# Tuning a nanobody against a bacterial HD domain protein

The starting design is a 119-residue nanobody modelled against a largely helical face of a bacterial HD domain-containing protein. CDR2 supplies both packing and hydrogen bonds, while CDR1 and CDR3 add aliphatic contacts. All structures and effects described here come from computational prediction, not measurement.

Target sequence: MTINDWQHRFDVWIRHHFNHADAAHDVSHFRRVWKTAQTLMQGQQVDALVILTACYFHDIVSLPKNHPQRHLSSVMAAQKTADVLGKDFPDYPQNAIPAVCHAIEAHSFSAGIAAQTLEAKIVQDADRLESLGAIGLARVFAVSGSLGVALFDGDDPFAAQRELDDRAYALDHFRCKLLKLPATMQTEKGRELARSNADFLVHYMAKLSAELQGDFQHIDDDVLRRFGSYAL

Starting nanobody: EVQLVESGGGLVQPGGSLTLSCAASGFTFGPSLMAWYRQAPGKKRELVAGILSIGYALYMDSVKGRFTISRDNAKNSVYLQMNSLRAEDTAVYYCAALDLDGDTITAYWGQGTLVTVSS

This is the structural model for those sequences.
């Protein structure tokens, strides 16, 4: 059975069992994470089936942010994935399941479990890249809007005279978390892509800064200089 | 009724070893997610180690390399081998079975076994 055959079977399973009541975790997210993971795998000696499986199943348990046991979401997702593979995919290579479980449990920072394999590192990087670039830009404002968070502080958009507060302002989340993500990448290629996509977010900030001052034709070069450098 | 009975706790010197055991009954043990938690006085109960139905083990960073979780499905039992014990490992240790039904996690707890690491 080819990787494409497995991908199709997982896609069908996700669409049948995890419909789109959760707008943040539709099937297109899993497809994008897998496509990104394929880019990160190029030239690497890895088990592609393990990576594919983890990309599709890493978020099948997604507990509410206020759930008392939310820290267990990735561990419970690993357990549920093992159950699904044993029950609904009896032809799945059983010796690959432990590596899948590790990649799933390690994909989230909140789990407190370090990625120990190159497969798990690739899955983690591919998933984090969803928070950057054009996709990340769209997602941060969509999520902030659903939570009633303001776009930015109209009087101090870049927090020059205040502390950052991404519970109050969506734009603050760029500096609180998103622009720090390149330094957290586990693979060299993942870090390279994360830097490129974080630079896109900084260019958005520079454009926003100019527009807030009434200049719709240029960008604010000072914003690029202030936020365009990331240490790894 | 779900019952989890821990044993093997006690007083041990720093650098020593203990093995905790948990006997489980009242549910289907084989497919369950089993874990050890601990609670030091005045602190939150925290995950120490977990073991999936397939035998895959996971550990918090503070115990990794020193503790080993295992399960014996024939005996409906979970074990925690604790080596190189430190004073900070002093706690009541709880066996747990974790079940997911929809988006609800149900945790079943044992009564705990005390481990004291002291000179």
């Amino acid at each position: 059975m080819t990787i494409n055959d497995w991908q199709h079977r997982f896609d069908v399973w996700i669409r049948h069992h995890f419909n789109h009541a959760d707008a943040a975790h539709d099937v297109s997210h899993f497809r994008r994470v897998w496509k990104t993971a394929q880019t990160l795998m190029q030239g690497q000696q890895v088990d592609a089936l393990v990576i594919l499986t983890a990309c599709y199943f890493h978020d099948i348990v997604s507990l509410p942010k206020n759930h008392p046991q939310r820290h267990l979401s990735s561990v419970m997702a690993a357990q549920k994935t093992a159950d699904v593979l044993g029950k609904d995919f009896p032809d799945y290579p059983q010796n690959a399941i432990p590596a899948v479980c590790h990649a799933i449990e390690a994909h989230s920072f909140s789990a407190g479990i370090a990625a120990q394999t190159l497969e798990a590192k690739i899955v983690q990087d591919a998933d984090r890249l969803e928070s950057l670039g054009a996709i990340g830009l769209a997602r941060v404002f969509a999520v902030s809007g659903s939570l009633g968070v303001a776009l930015f502080d109209g009087d101090d958009p870049f927090a020059a005279q205040r502390e950052l507060d991404d519970r109050a302002y969506a734009l603050d989340h760029f500096r609180c978390k998103l622009l720090k993500l390149p330094a957290t990448m586990q693979t060299e290629k993942g870090r390279e892509l994360a830097r490129s996509n974080a630079d896109f977010l900084v260019h958005y900030m520079a454009k926003l800064s100019a527009e807030l001052q009434g200049d719709f034709q240029h960008i604010d070069d000072d914003v690029l200089r202030r936020f365009g450098s990331y240490a790894l | 009724e779900v019952q989890l009975v821990e044993s093997g706790g006690g007083l041990v010197q720093p650098g020593g070893s203990l093995t905790l055991s948990c006997a489980a009954s009242g549910f289907t043990f084989g497919p369950s997610l089993m874990a050890w938690y601990r609670q030091a006085p005045g602190k939150k109960r925290e995950l120490v180690a977990g073991i999936l139905s397939i035998g895959y083990a996971l550990y918090m960073d503070s115990v990794k390399g020193r503790f080993t979780i295992s399960r014996d499905n024939a005996k409906n039992s979970v074990y925690l081998q604790m080596n190189s014990l430190r004073a900070e490992d002093t706690a009541v240790y709880y066996c747990a079975a974790l079940d997911l039904d929809g988006d609800t996690i149900t945790a079943y707890w044992g009564q705990g076994t005390l481990v004291t690491v002291s000179s």

Numbering runs sequentially along each chain, not by an antibody scheme. Mutations are always in the nanobody, and each round is compared with the parent, the best design so far.

## The CDR2 and CDR3 contact patches

Round 1 tries Leu52Asp/Ile105Tyr, and the predicted outcome is a large loss of affinity. In the parent, Leu52 rests against target Ala78, Gln79 and Cys101, and Ile105 against target Leu63, Gln69, Leu72 and Met76. The variant cannot be placed reliably. Burying a carboxylate at the first site or crowding the second with a ring could each explain that.

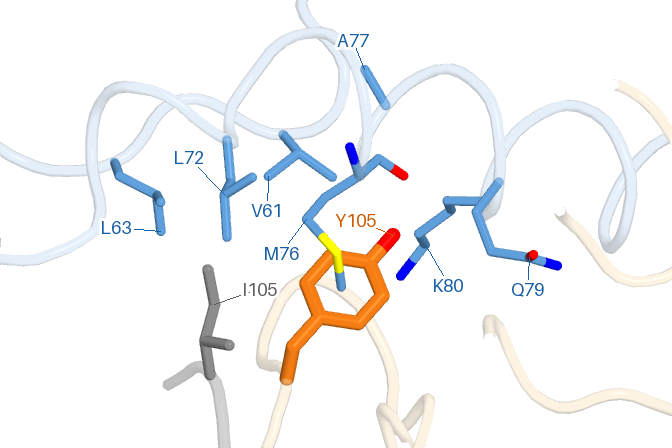
Ile105Tyr overlaid on the parent's pose near target Leu63, Leu72 and Met76, with the old side chain gray, the new one orange and target residues blue. Throughout, dashed lines are the polar contacts of just the one model drawn; some don't hold up in repeat predictions, and the text doesn't count them.

In round 2, Tyr56Glu/Ile105Leu is expected to bind far less avidly than the parent. Binder Tyr56 lies against target Pro98 and Cys101 and hydrogen-bonds to target His102 and Glu105. No trustworthy pose emerges, but glutamate would remove the ring and bring like charges together. Leucine's different branching may also matter.

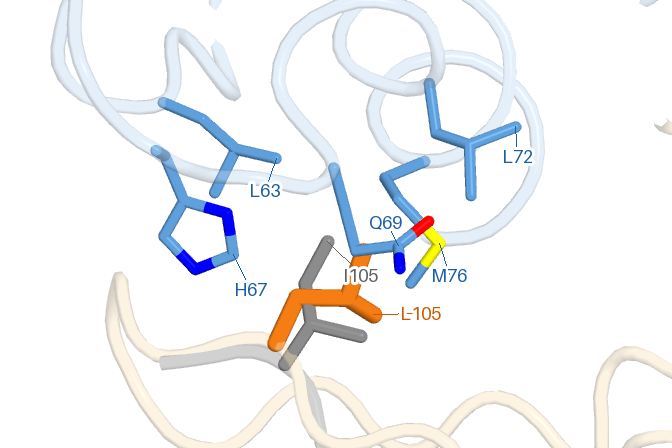
Ile105Leu beside target Leu63, Gln69, Leu72 and Met76.

Round 3's Leu58Phe/Tyr59Lys is predicted to be a stronger binder and becomes the parent. Phe58 keeps the leucine's contacts with target Val75 and Glu105, perhaps covering them more fully with its flat ring. Lys59 only grazes target Ile113, while Tyr59 had no consistent partner. That makes position 58 the easier explanation, though the two mutations are not tested separately.

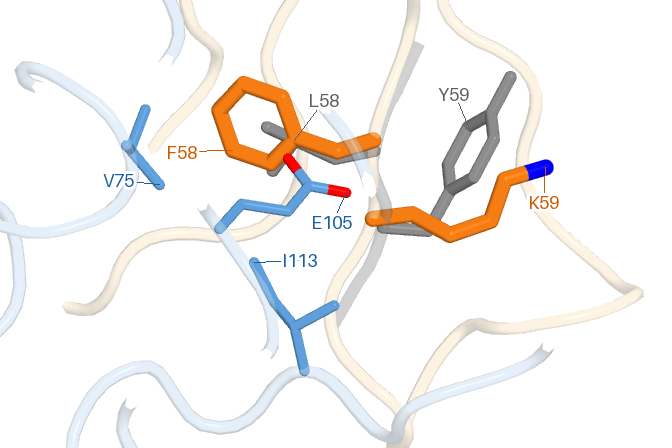
Leu58Phe/Tyr59Lys with target Val75, Glu105 and Ile113.

For round 4, calculations indicate that Leu100Asn/Asp103Ser strongly disfavors complex formation. The parent's Leu100 contacts target Val61 and Met76, while its Asp103 just brushes target His20 and Leu63. The variant has no dependable placement. Asparagine is close to leucine in size, but its amide is probably a poor partner for those nonpolar side chains.

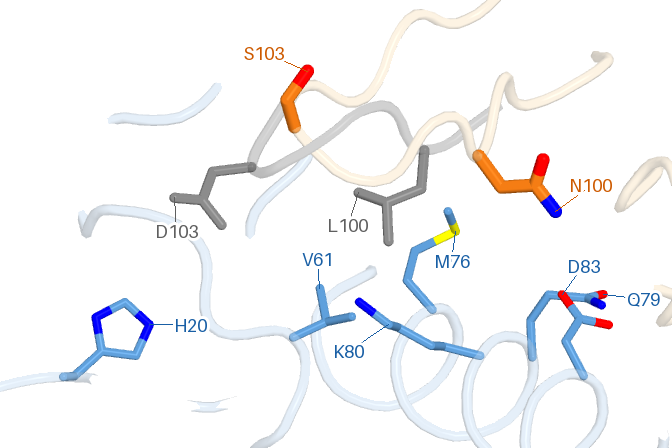
Leu100Asn/Asp103Ser with target His20, Val61 and Met76.

## Around target Gln79 and Met76

Round 5 brings Ser53His/Leu98Tyr, with a predicted loss of affinity. Ser53 hydrogen-bonds to target Gln79 and Asp83, and histidine keeps only the Asp83 bond. Tyr98 retains the leucine's contact with target Leu72, reaches target Met76 and bonds to target Gln69. Other contacts shift, with binder Leu33 also leaving target Gln79. The lost Gln79 interactions may outweigh the additions.

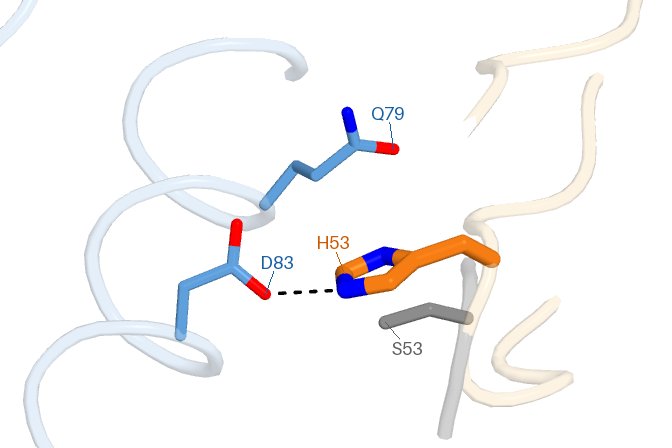
Ser53His next to target Gln79 and Asp83.

In round 6, Pro31Gln/Leu33Tyr is expected to bind much less avidly than the parent. Leu33 sits against target Gln79, which Pro31 touches only lightly. Without a credible model of the new complex, I can only suggest that tyrosine is too bulky here or that losing proline loosens CDR1.

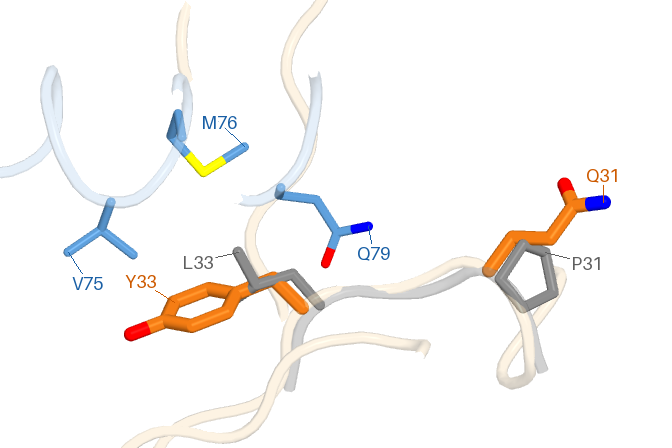
Pro31Gln/Leu33Tyr with target Val75, Met76 and Gln79.

Round 7's Leu100Ile/Ile105Thr is modelled as a far weaker binder. Both original side chains meet target Met76 and its nonpolar neighbors, and the variant finds no convincing pose. Isoleucine moves the branch point toward the backbone and threonine adds a hydroxyl, so shape, polarity or both could be responsible.

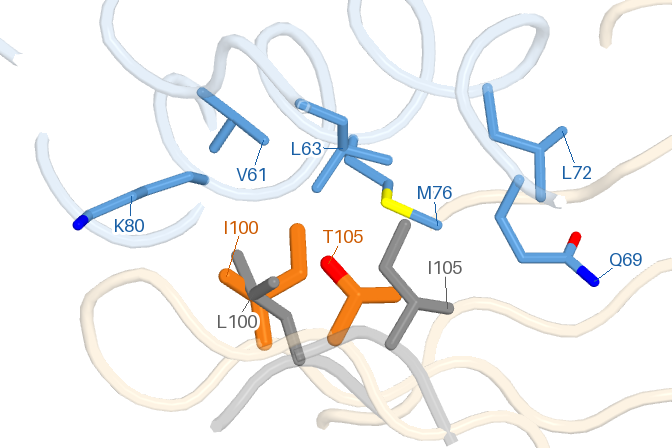
Leu100Ile/Ile105Thr among target Val61, Leu63, Leu72 and Met76.

## The aromatic side chains of CDR2

In round 8, Leu33Tyr/Tyr56Ser is computed to strongly disfavor the complex. Its geometry is uncertain, but serine could hardly span target Pro98, Cys101, His102 and Glu105 as Tyr56 does. Leu33Tyr, beside target Gln79, has now appeared in two heavy losses, although never alone.

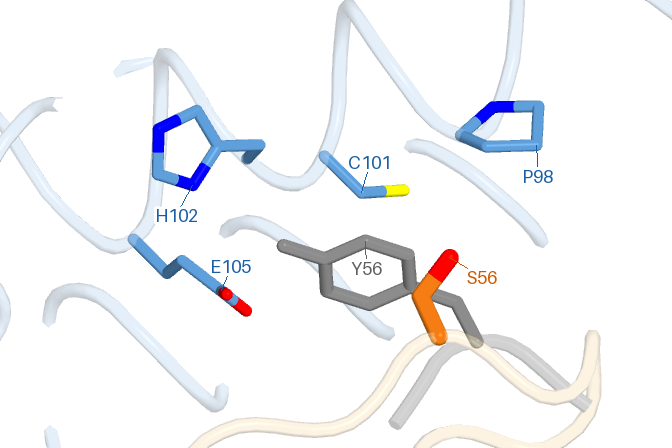
Tyr56Ser facing target Pro98, Cys101, His102 and Glu105.

Round 9 tests Phe58Leu/Ile105Tyr, and predicted affinity falls sharply. Again there is no reliable pose. Leu58 gives up the ring against target Val75 and Glu105, yet the starting design docked with that same leucine. Suspicion therefore falls on Tyr105, shared with round 1, which may not fit between target Leu63 and Met76.

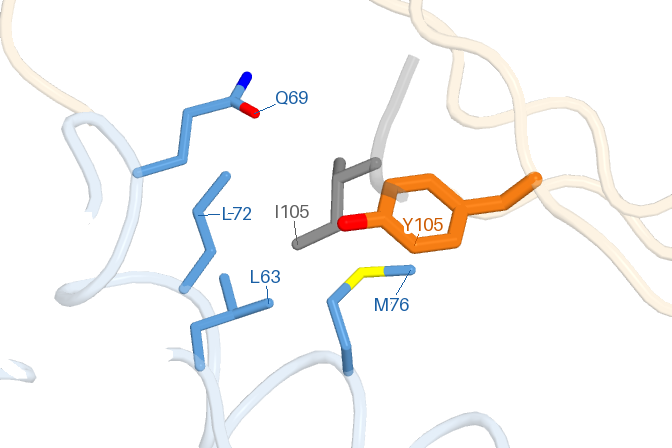
Ile105Tyr overlaid on the parent's pose, with target Leu63, Gln69, Leu72 and Met76.

## The patches at target Leu72 and Glu105

In round 10, Leu98Phe/Thr104Ser is predicted to bind more avidly than the parent, and both mutations are carried forward. Phe98 keeps target Leu72 and adds target Gln69, while position 104 has no lasting contact before or after. Binder Pro31 gains a backbone hydrogen bond to target Gln79, and binder Leu33 shifts onto target Val75 and Met76, although binder Leu100 and Ile105 each lose a contact. The larger nonpolar ring plausibly reseats the interface.

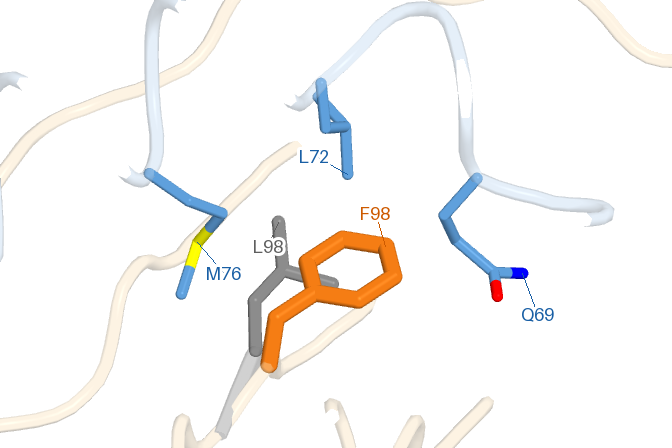
Leu98Phe with target Gln69, Leu72 and Met76.

Round 11's Pro31Thr/Phe98His, set against this new parent, is predicted to be a much weaker binder. Thr31 loses the backbone bond to target Gln79, and His98 holds target Leu72 but not Gln69. Binder framework residues Tyr37 and Leu47 also lose their packing against target His71. A more flexible CDR1 and a smaller, more polar ring could both contribute.

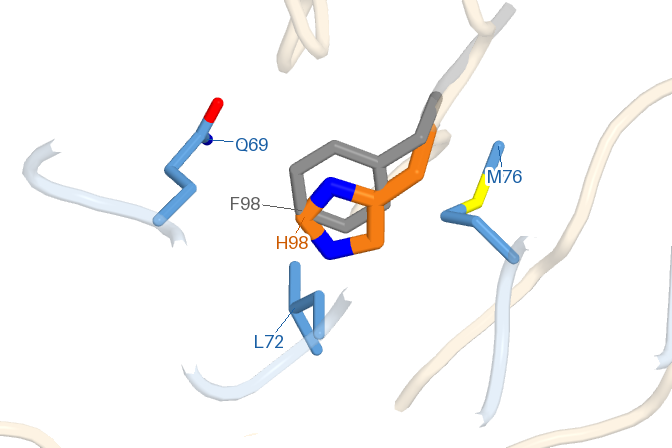
Phe98His beside target Gln69, Leu72 and Met76.

For round 12, calculations indicate that Tyr56Phe/Phe98Tyr strongly disfavors binding. Phe56 preserves the packing but cannot hydrogen-bond to target His102 or Glu105. Tyr98 trades target Gln69 for Met76, and binder Pro31 loses its bond to target Gln79. The mutations merely remove one hydroxyl and add another, which suggests that the placement of polar groups matters greatly here.

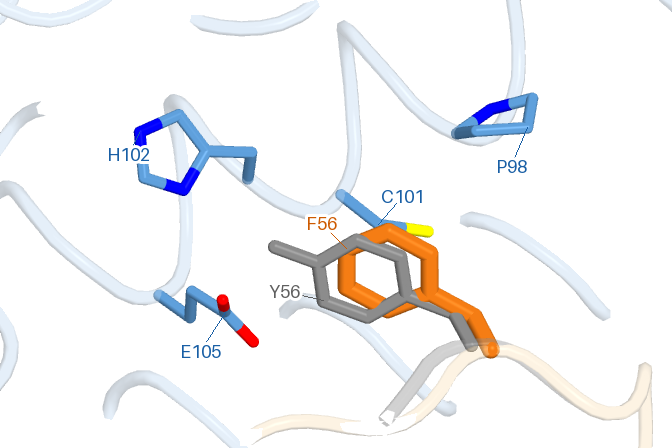
Tyr56Phe with target Pro98, Cys101, His102 and Glu105.

Round 13 introduces Tyr56His/Ile105Val, with a predicted gain of affinity that makes it the parent. His56 gives up the contact with target Pro98 and the bond to target His102. It still lies against target Cys101 and His102 and bonds to target Glu105, so a ring with a hydrogen-bond donor may be what this site needs. Val105 keeps target Leu63 and Met76 and adds target His67, remaining beta-branched and nonpolar. Meanwhile, binder Phe98 replaces binder Leu100 against target Met76. Either mutation could account for the gain.

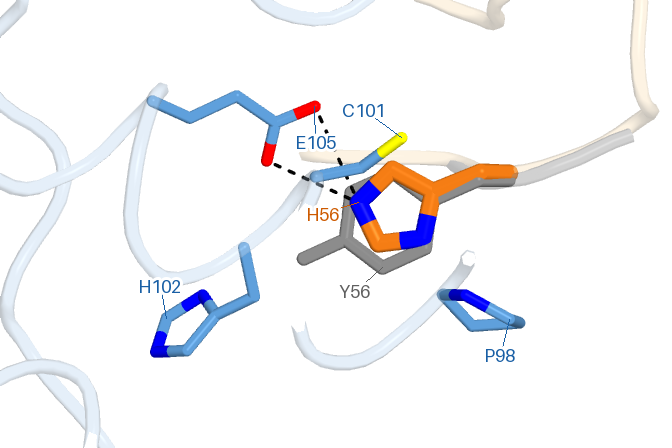
Tyr56His facing target Pro98, Cys101, His102 and Glu105.

In round 14, Leu52Ser/Phe98Met is expected to bind far less avidly than the parent. The variant cannot be docked with confidence. Serine probably underfills the leucine's site at target Ala78, Gln79 and Cys101, and flexible methionine may substitute poorly for a ring spanning target Gln69, Leu72 and Met76.

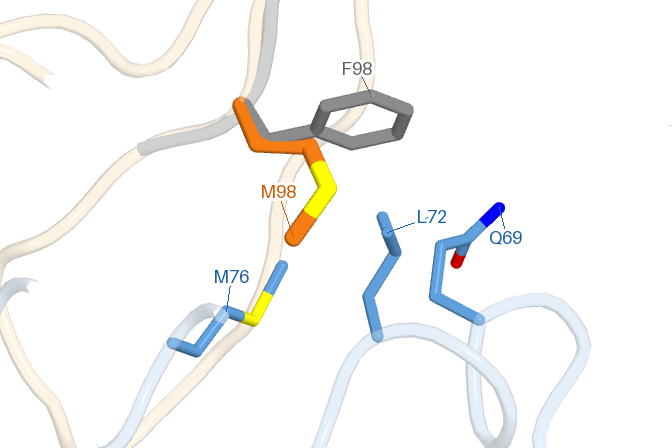
Phe98Met overlaid on the parent's pose, with target Gln69, Leu72 and Met76.

## The whole interface

The best design is the round 13 variant, carrying Tyr56His/Leu58Phe/Tyr59Lys/Leu98Phe/Thr104Ser/Ile105Val. It has a confidently modelled interface and is predicted to bind far better than the start.

Final nanobody: EVQLVESGGGLVQPGGSLTLSCAASGFTFGPSLMAWYRQAPGKKRELVAGILSIGHAFKMDSVKGRFTISRDNAKNSVYLQMNSLRAEDTAVYYCAAFDLDGDSVTAYWGQGTLVTVSS

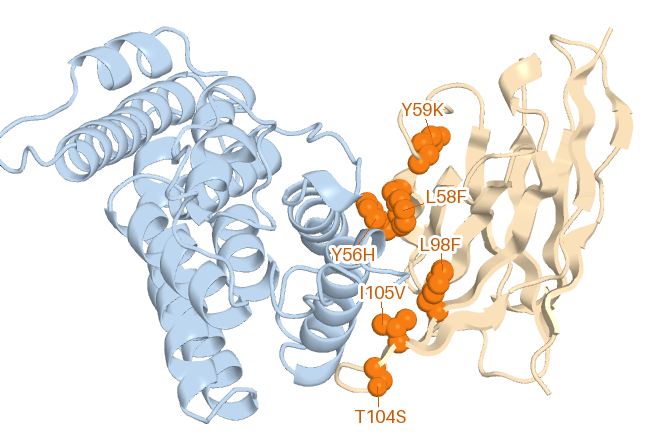
The final complex, with the target pale blue, the binder pale orange and side chains that differ from the start as orange spheres.

Because the mutations came in pairs, preferences at single positions remain inferences. In CDR2, the predictions favor leucine at 52, a hydrogen-bonding ring at 56 facing target Glu105, and phenylalanine at 58 over target Val75 and Ile113. In CDR3, they favor nonpolar side chains of particular shapes: phenylalanine at 98 against target Leu72, leucine at 100 against target Val61, and valine or isoleucine at 105 against target Leu63 and Met76.

They also favor keeping binder Pro31 and Ser53 for their backbone hydrogen bonds with target Gln79, and binder Leu33 against target Val75 and Met76. The framework contacts target His71, Ile113 and Gln116 through positions that were never varied.

The changes to avoid, on these predictions, are small polar or charged residues at the binder's nonpolar contacts, tyrosine at 33, 98 or 105, and anything at 56 that lacks either the ring or the hydrogen-bond donor.